Student: A loop tyrosine stands out at this site on NADH:flavin oxidoreductase/NADH oxidase, where it hydrogen-bonds to a histidine of a 66-residue minibinder.

The target is: MTDLETGRAAATLSRPFTVRGLTSRNRIAMAPMTRQFSPDGVPGRDVADYYTRRAAGGVGLIITEGTYIDHDSAGTSDRVPRFHGEDAFAGWADVVDSVHGAGGTIVPQLWHVGVTRTEGAPPVADAEPVGPSGVSLTGEPKGRAMTQKDLDDVIAAFADAAAAAERLGFDGVELHGAHGYLIDQFLWAGSNRRTDAYGGDLVARTRFAAEIVAACRAAVSDSFPLFFRMSQWKMNAYEAKLARTPAELDALLTPLAEAGVDVFHASTRRYWLPEFDDSDLNLAGWVKKISGRPTVTVGSVGLDGDFFSAFAGNGSGVTGVDQLLDRMERDEFDLVAVGRALIADPEWAAKTLHGRTGDITPFDAEMLKTLR

The starting binder is: MLKELFDLYYNGKDAEAFAEVLAEFLKEDEGEDSSFYKFMKNQVENKDYTIDDLKFYFHALFVEGE

Computed backbone of the complex, before any changes:
Amino acid sequence: MTDLETGRAAATLSRPFTVRGLTSRNRIAMAPMTRQFSPDGVPGRDVADYYTRRAAGGVGLIITEGTYIDHDSAGTSDRVPRFHGEDAFAGWADVVDSVHGAGGTIVPQLWHVGVTRTEGAPPVADAEPVGPSGVSLTGEPKGRAMTQKDLDDVIAAFADAAAAAERLGFDGVELHGAHGYLIDQFLWAGSNRRTDAYGGDLVARTRFAAEIVAACRAAVSDSFPLFFRMSQWKMNAYEAKLARTPAELDALLTPLAEAGVDVFHASTRRYWLPEFDDSDLNLAGWVKKISGRPTVTVGSVGLDGDFFSAFAGNGSGVTGVDQLLDRMERDEFDLVAVGRALIADPEWAAKTLHGRTGDITPFDAEMLKTLR
Amino acid sequence: MLKELFDLYYNGKDAEAFAEVLAEFLKEDEGEDSSFYKFMKNQVENKDYTIDDLKFYFHALFVEGE
């Protein structure tokens, strides 16, 4: 690693990021990644240590694994942490205190799985899956369509979780509006067949998400930012799109921004791919351009394990590292979320910032078996 | 291949089919040198998985943790 490469990465990624009362010491975020190491839905000391190692390793902002709001149909596993109940909250408070002690900031990803809930699954085995239309993501009958009471109950549960996150000392929350989970099931025409005010055209399909955002905004102080994770792609349909044009993207984003979203987290599988024709902007870049709000980009950052080391050694891979840094220098997005590379190496952020990319431990899928 | 993989993930009855289709998907999407493909190939060969393990691997690596 040359001094020039070290200086550029540090100059670009070390800039602090501030939104409302949240300040991340740098531009590196840990992506939300489900780990299933919370028996009975309670995050233990091992979960706190896991996140703390990333904060101690230089990560600026941690977005936690998805954690279920207080609704009987929200979950599909009793090993995923709950974001309700005295025992789970005690576990999360320990996580927050430990991460803050290591200099990191942290937000929980608040989650309702919707119709992707497996019937009979814990934590509430007899709870029906729910969604906008009582159909699976592929259109098969499943669970039931949500009534107005169901909508009101879920909106309140998200808001209560946001308020709890602030009381516990979290630095903000992220709402999981991506990948075909409940909020996204309302956004996506493929899963939302409603004929009331919550279905129809793209703007109408944003109504549920916007009501959740507004309720969370009202439940928390002005210092507490709201992140919203969105995706074009769905777990069952990588080719799916909520918005096929910049104008449709504007129609999607405007109700959410007006409701109180402070930061959009644009989930993509490969951060370098252009979203629309005639531009090299990725989804995060387009979302920032259209909404005027800060954005998080993600997708295969450090995934190959040799990504940075190949660049440092031969110049042939320099375009990948240069491309990430070039895009940030052009202000196309504000934070870079890192997934599997951070599972592999708790010190990934410090190594990247200080030009020690040759020392990064590459990802190996066996590493998923433990909280490293 | 993604439609078949999602159907196996979603309906969850045939762990062996799920493991095999997941391994082939990783081979196509990430390549034969991918550590995740090699991991899944080993799991298939040794039959060292449960349906819940496979759902977790699909979820963690394709849905959340880019």

Tutor: The structures are models, and every effect on binding is predicted from them, not measured. The residues being changed are always the binder's, and the partners they touch are the target's.

Student: Phe6 in helix 1 rests against Leu137, Thr138, Met235 and Asn236. Glu64 in the tail hydrogen-bonds to His176 and pairs with Arg229. Does Phe6Tyr with Glu64His retain, exceed or fall short of the starting binding?

Tutor: It is predicted to retain it, so the start stays. Tyr6 keeps every partner but Leu137, while His64 loses both of Glu64's, suggesting those are dispensable.

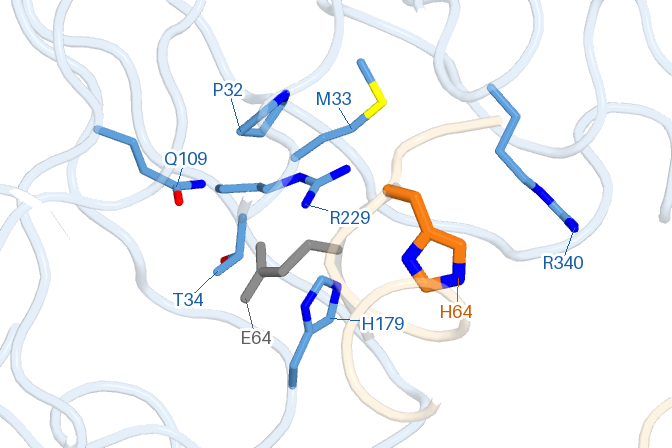
Glu64His near target Pro32, Met33 and Arg340, with the old side chain gray, the new one orange and target residues blue. Dashes in these pictures mark polar contacts in a single prediction; the discussion ignores those that don't recur across predictions.

Student: Tyr10 in helix 1 lies against Thr116, Ser136 and Lys142, hydrogen-bonding to Lys142 and the Val115 backbone. Is Tyr10Gln worth it?

Tutor: Probably, yes. A gain is predicted, making this the best design so far. Gln10 only grazes Val115 and Lys142, so the contacts don't explain the gain.

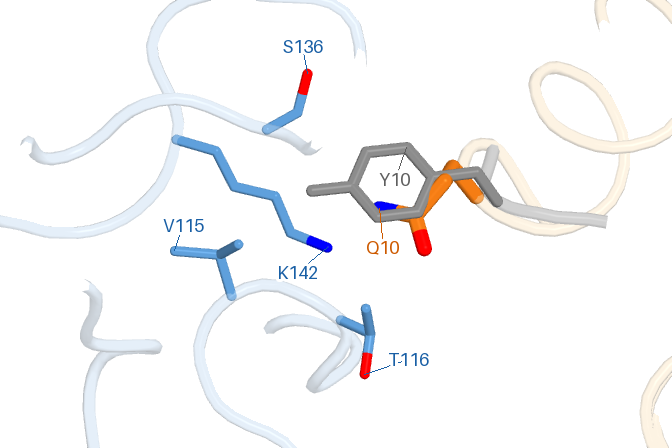
Tyr10Gln beside target Val115, Thr116, Ser136 and Lys142.

Student: Leu2 in helix 1 sits on Asn236, Ala237 and Tyr238. Would I regret ordering Leu2Met?

Tutor: Probably; modelled binding gets worse, so leucine stays. Met2 loses Ala237, perhaps because it fits this loop less snugly.

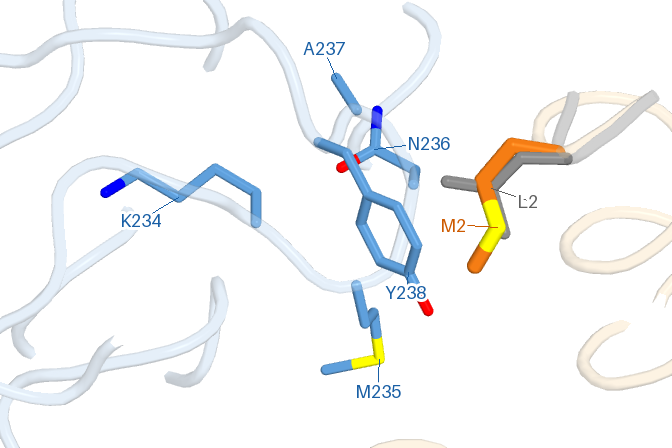
Leu2Met beside target Asn236, Ala237 and Tyr238.

Student: Gln43 in helix 3 brushes Lys369, and the terminal Glu66 bonds backbone to backbone with Ser300. How would Gln43Ser with Glu66Asp fare?

Tutor: Likely on par with the best design so far, so neither is kept. Ser43 has no stable partner. Asp66 adds a bond to Gly299, and since these bonds use the backbone, side-chain length may matter little.

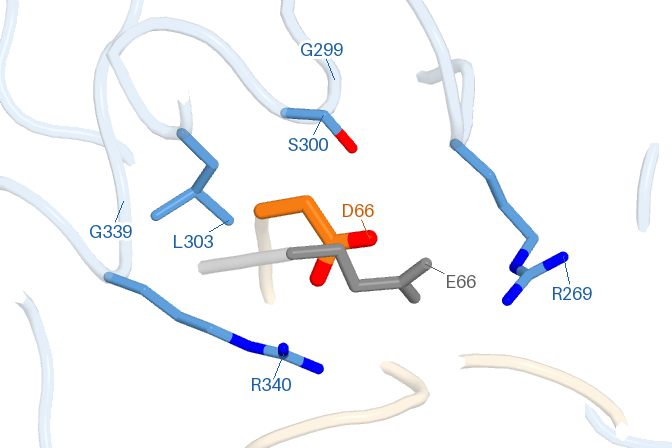
Glu66Asp near target Gly299 and Ser300.

Student: Gly65 in the tail skims Met33 and Gly339. Is Gly65Lys affinity-enhancing, affinity-reducing or neutral?

Tutor: Neutral in the prediction, and glycine stays. Lys65 leans on Arg269, where repulsion between positive charges may cancel the added packing.

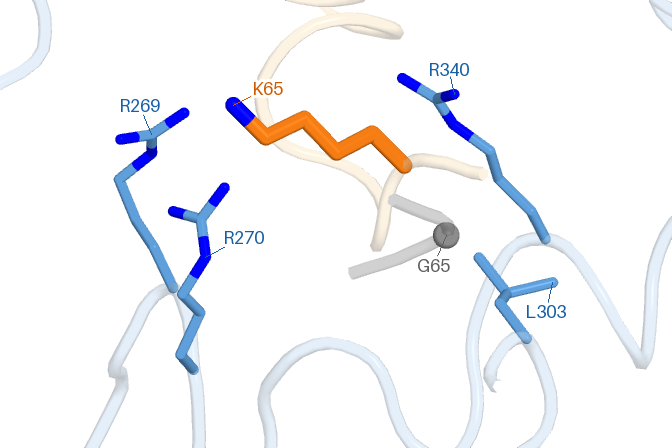
Gly65Lys near target Arg269 and Arg270, with the old binder laid onto the new pose.

Student: Ser35 in helix 3 hydrogen-bonds to the Ala365 backbone. His59 in helix 4 bonds to Tyr181 and touches Thr34 and Trp111, while Glu64 now lies on Gly299 and Gly339. What happens with Ser35Tyr, His59Asn and Glu64Ile together?

Tutor: Predicted binding decreases sharply, and the variant is dropped. Tyr35 merely brushes Phe363, Asn59 grazes Gln36, and Ile64 has no lasting contact. The lost hydrogen bonds are a plausible cause, but no single change can be blamed.

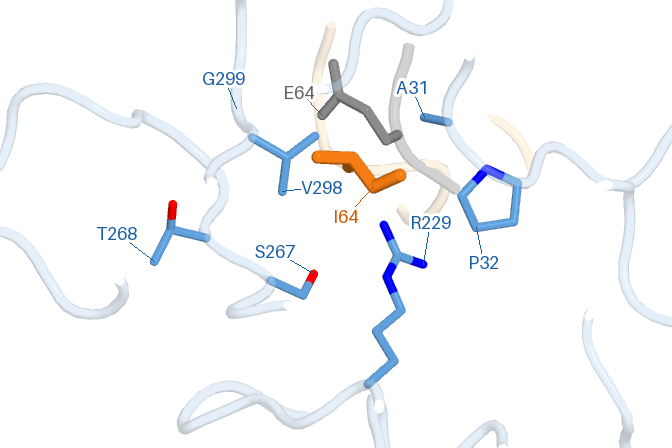
Glu64Ile near target Arg229, Val298 and Gly299.

Student: Phe25 in helix 2 meets Tyr238, Tyr57 in helix 4 just reaches Lys369, and Glu64 sits by those glycines. Does a variant with Phe25Met, Tyr57Gln and Glu64Asp retain, exceed or fall short of the best binding so far?

Tutor: It retains it in the model and isn't adopted. Met25 hardly reaches Tyr238 and Gln57 loses contact, while Asp64 finds Met33 and the Thr34 backbone. Neither ring seems essential, though the new contacts could be compensating.

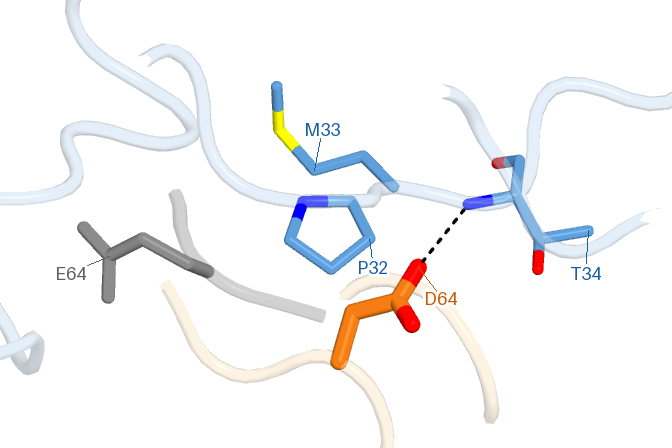
Glu64Asp near target Pro32, Met33 and Thr34, with the old binder laid onto the new pose.

Student: Back to Leu2, against Asn236, Ala237 and Tyr238. Is Leu2Glu worth it?

Tutor: Not for binding; no change is expected, so leucine remains. Glu2 holds all three partners and bonds to the Tyr238 backbone. Given the methionine result, fitting this loop may matter more than being hydrophobic.

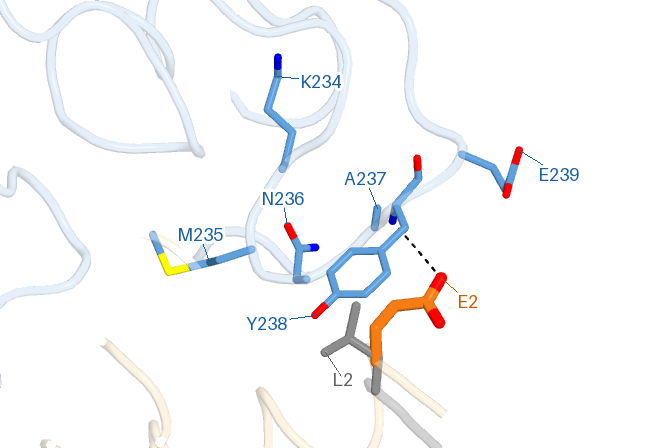
Leu2Glu beside target Asn236, Ala237 and Tyr238.

Student: Phe36 in helix 3 presses on Ala365. Would I regret Phe36Leu?

Tutor: Not really; predicted binding is unchanged, and the change isn't kept. Leu36 settles against Phe363 instead, apparently trading one nonpolar contact for another.

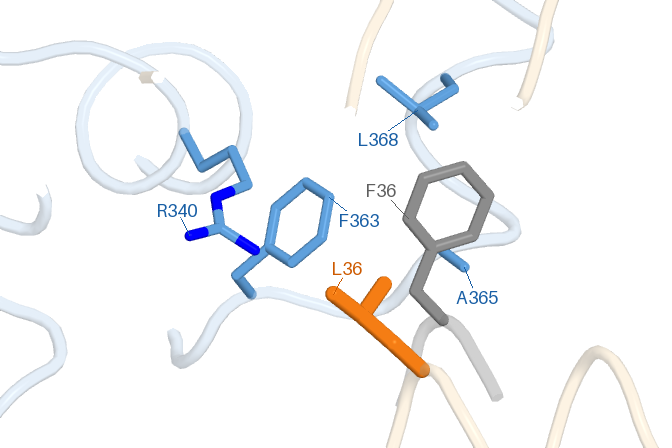
Phe36Leu near target Phe363, Ala365 and Leu368.

Student: His59 still touches Thr34 and Trp111 and bonds to Tyr181. How would His59Glu fare alone?

Tutor: Likely on par with the best design so far, which stands. Glu59 gives up those contacts and only skims Gln36 and Thr76, so the bond to that conspicuous tyrosine appears optional.

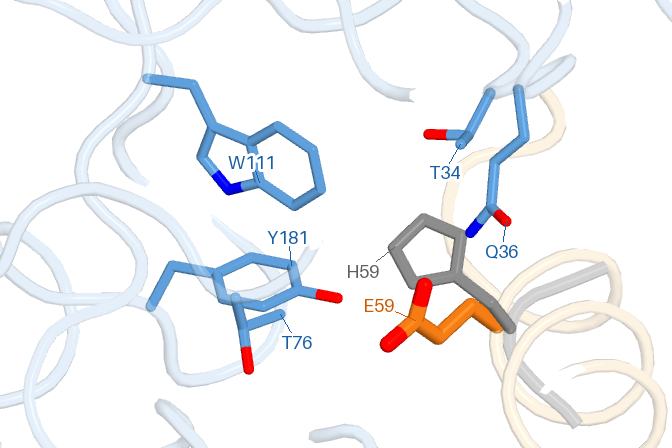
His59Glu among target Thr34, Gln36, Thr76, Trp111 and Tyr181.

Student: Asn11 in helix 1 has no regular partner, Lys55 in helix 4 hydrogen-bonds to Thr118, and Glu64 touches Gly299 and Gly339. How would you classify Asn11Glu, Lys55Gln and Glu64Lys together?

Tutor: Affinity-enhancing, by prediction, and all three are carried forward with Gln10. Glu11 and Gln55 lightly touch Thr118. Lys64 lies along Leu303 and Arg340 and makes a backbone bond with Ser300. The reseated tail may help, as may new packing elsewhere, such as binder Ala60 on target Leu368, but the credit belongs to the set.

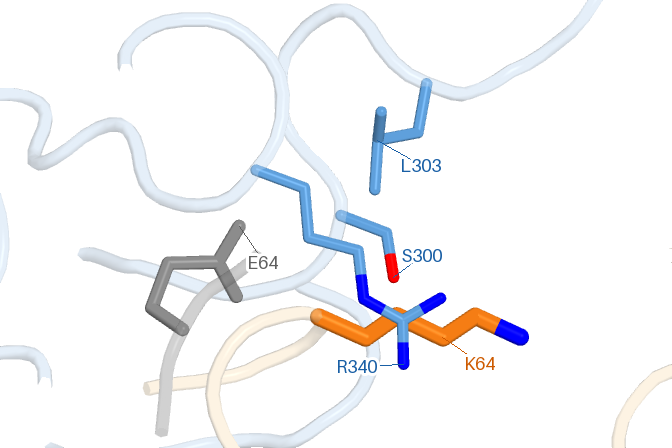
Glu64Lys near target Ser300, Leu303 and Arg340, with the old binder laid onto the new pose.

Student: Gln10 now hydrogen-bonds to Thr118 and Lys142, and Ser35 to the Ala365 backbone. What happens if I introduce Gln10Tyr and Ser35Glu?

Tutor: Computed binding falls steeply, so both are rejected. The model can't place the binder reliably, leaving no contacts to interpret. Tyrosine was already the poorer option at position 10, and glutamate may be too large for serine's spot.

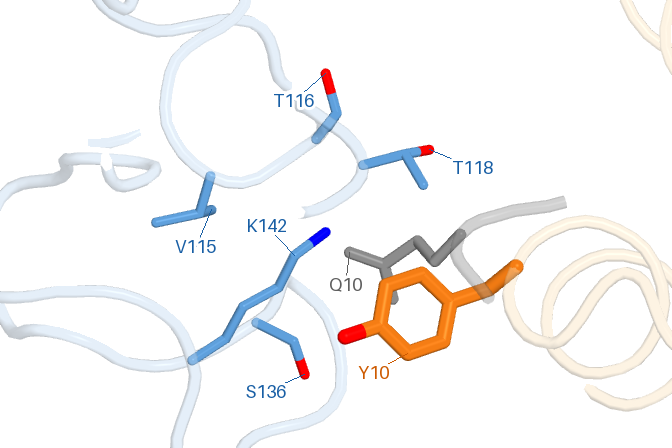
Gln10Tyr near target Val115, Thr118 and Lys142.

Student: Phe36 now contacts Ala365 and Leu368, while Asn42, also in helix 3, has no stable partner. Does Phe36Ala with Asn42Lys retain, exceed or fall short of the best binding so far?

Tutor: It is predicted to exceed it by a wide margin, and both are kept. Lys42 forms a salt bridge with Glu366, and Ala36 just grazes Ala365. The binder shifts, bringing its Tyr9 onto target Met235 and its Ser35 onto target Asp364, while its Leu2 loses packing. The smaller side chain may let the helix settle as the charges pair, but neither change is tested alone.

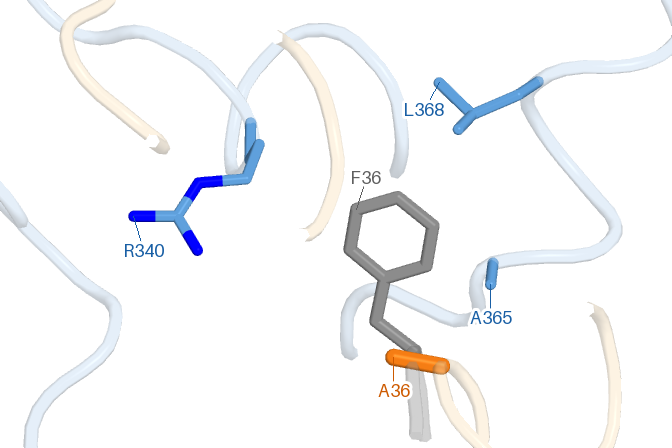
Phe36Ala near target Arg340, Ala365 and Leu368.

Student: With Lys42 paired to Glu366, is Lys42Arg worth it?

Tutor: Not for binding; no change is expected, and lysine stays. Arg42 makes the same salt bridge, suggesting either positive side chain serves.

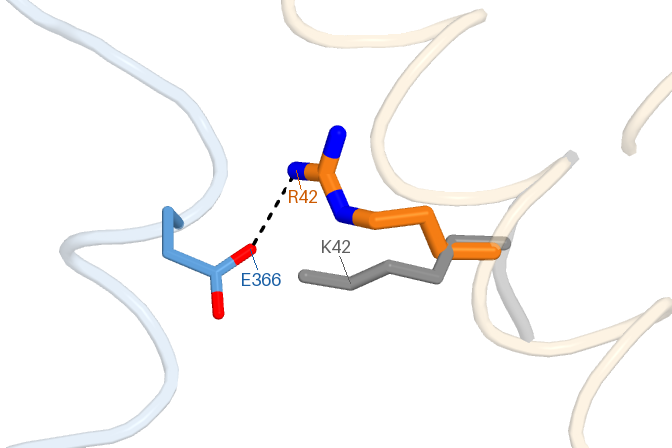
Lys42Arg beside target Glu366.

Student: Gln43 now hydrogen-bonds to Lys369, and Gln55 to Thr118. Would I regret Gln43Ser with Gln55Lys?

Tutor: Probably; predicted binding gets worse, so both glutamines stay. Lys55 still bonds to Thr118, but Ser43 loses Lys369. Serine may have been tolerated earlier because Gln43 then had no such bond to lose, though Lys55 could also contribute.

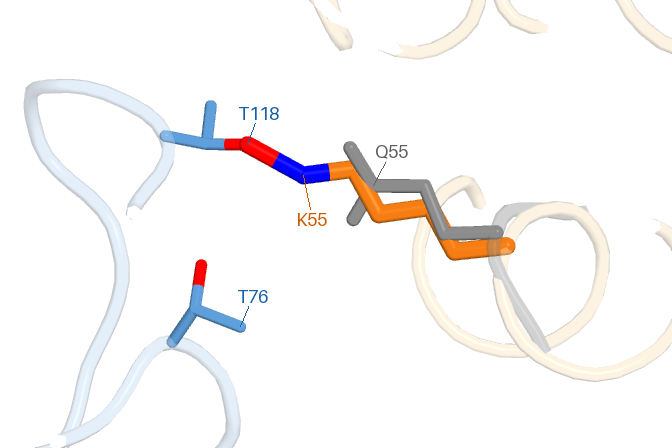
Gln55Lys near target Thr76 and Thr118.

Student: Ser35 touches Asp364 and bonds to Ala365. Asp53 in helix 4 pairs with Arg79, and His59 meets Tyr181 and Met235. How would Ser35Leu, Asp53Tyr and His59Met fare?

Tutor: Likely far worse than the best design so far, and none is kept. No trustworthy pose emerges, so the new contacts are unknown. Removing a salt bridge and hydrogen-bonding groups together could explain the loss.

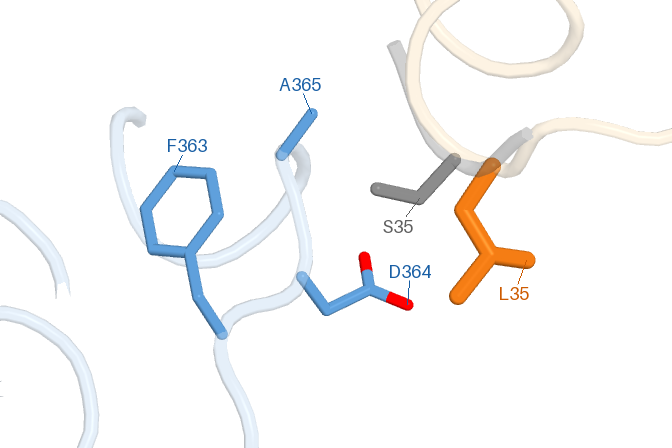
Ser35Leu near target Phe363, Asp364 and Ala365, with the variant laid onto the earlier design's pose.

Student: Phe6 still nestles among Leu137, Thr138, Met235 and Asn236, while Glu66 only brushes residues such as Arg229 and Val298. What happens with Phe6Leu and Glu66Asp?

Tutor: Binding is predicted to drop greatly, so neither is adopted. Leu6 loses Leu137 and Met235, and Asp66 remains loosely engaged. Since Glu66Asp was tolerated in an earlier pair, the missing ring is the likelier cause.

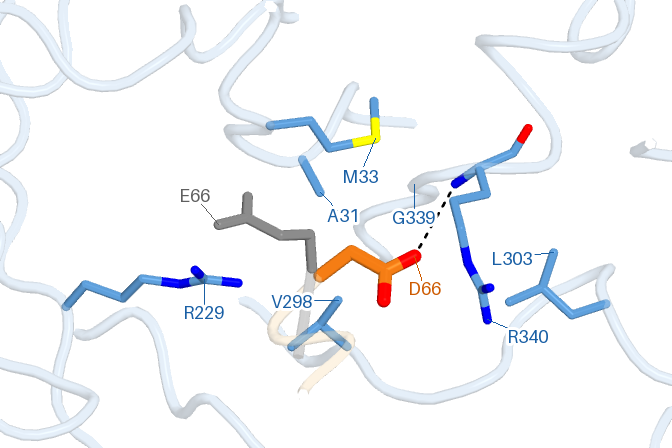
Glu66Asp near target Arg229, Val298 and Arg340.

Student: Which design comes out best overall?

Tutor: The one carrying Tyr10Gln, Asn11Glu, Phe36Ala, Asn42Lys, Lys55Gln and Glu64Lys. It is predicted to bind far better than the start, with a confidently modelled interface.

Its sequence is: MLKELFDLYQEGKDAEAFAEVLAEFLKEDEGEDSSAYKFMKKQVENKDYTIDDLQFYFHALFVKGE

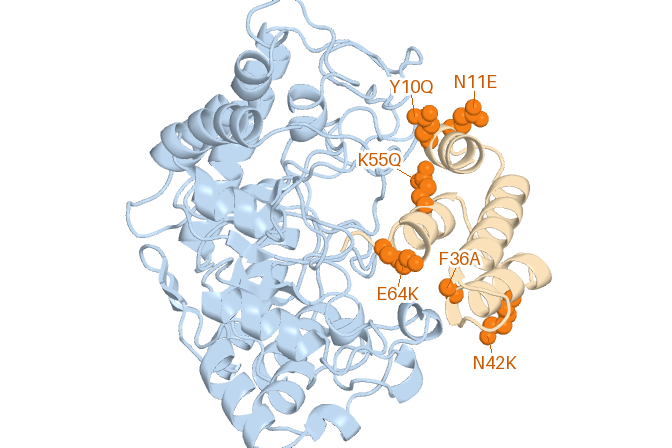
The final complex, with the target pale blue, the binder pale orange and side chains that differ from the start as orange spheres.

Student: So what does this target want from a binder?

Tutor: In helix 1, the predictions favor an aromatic ring at position 6, spanning the target loops around Thr138 and Met235, and glutamine over tyrosine at 10.

In helix 3, they favor a small, polar Ser35 against the target's Ala365 backbone, and alanine at 36 together with a positive charge at 42 facing target Glu366. Binder Phe39 packs on the same stretch, and Gln43 reaches target Lys369.

In helix 4, binder Phe56, Ala60 and Leu61 cover target Leu368, and binder Asp52 and Asp53 pair with target Arg79, though none is tested alone. The binder's Glu11, Gln55 and Lys64 are favored as a set, while its His59 and tail tolerate some substitution.

The predictions argue against methionine at 2. Less certainly, because these came with other changes, they argue against leucine at 6, shortening Gln43 once it has a bond, and enlarging Ser35, which accompanies a large predicted loss every time.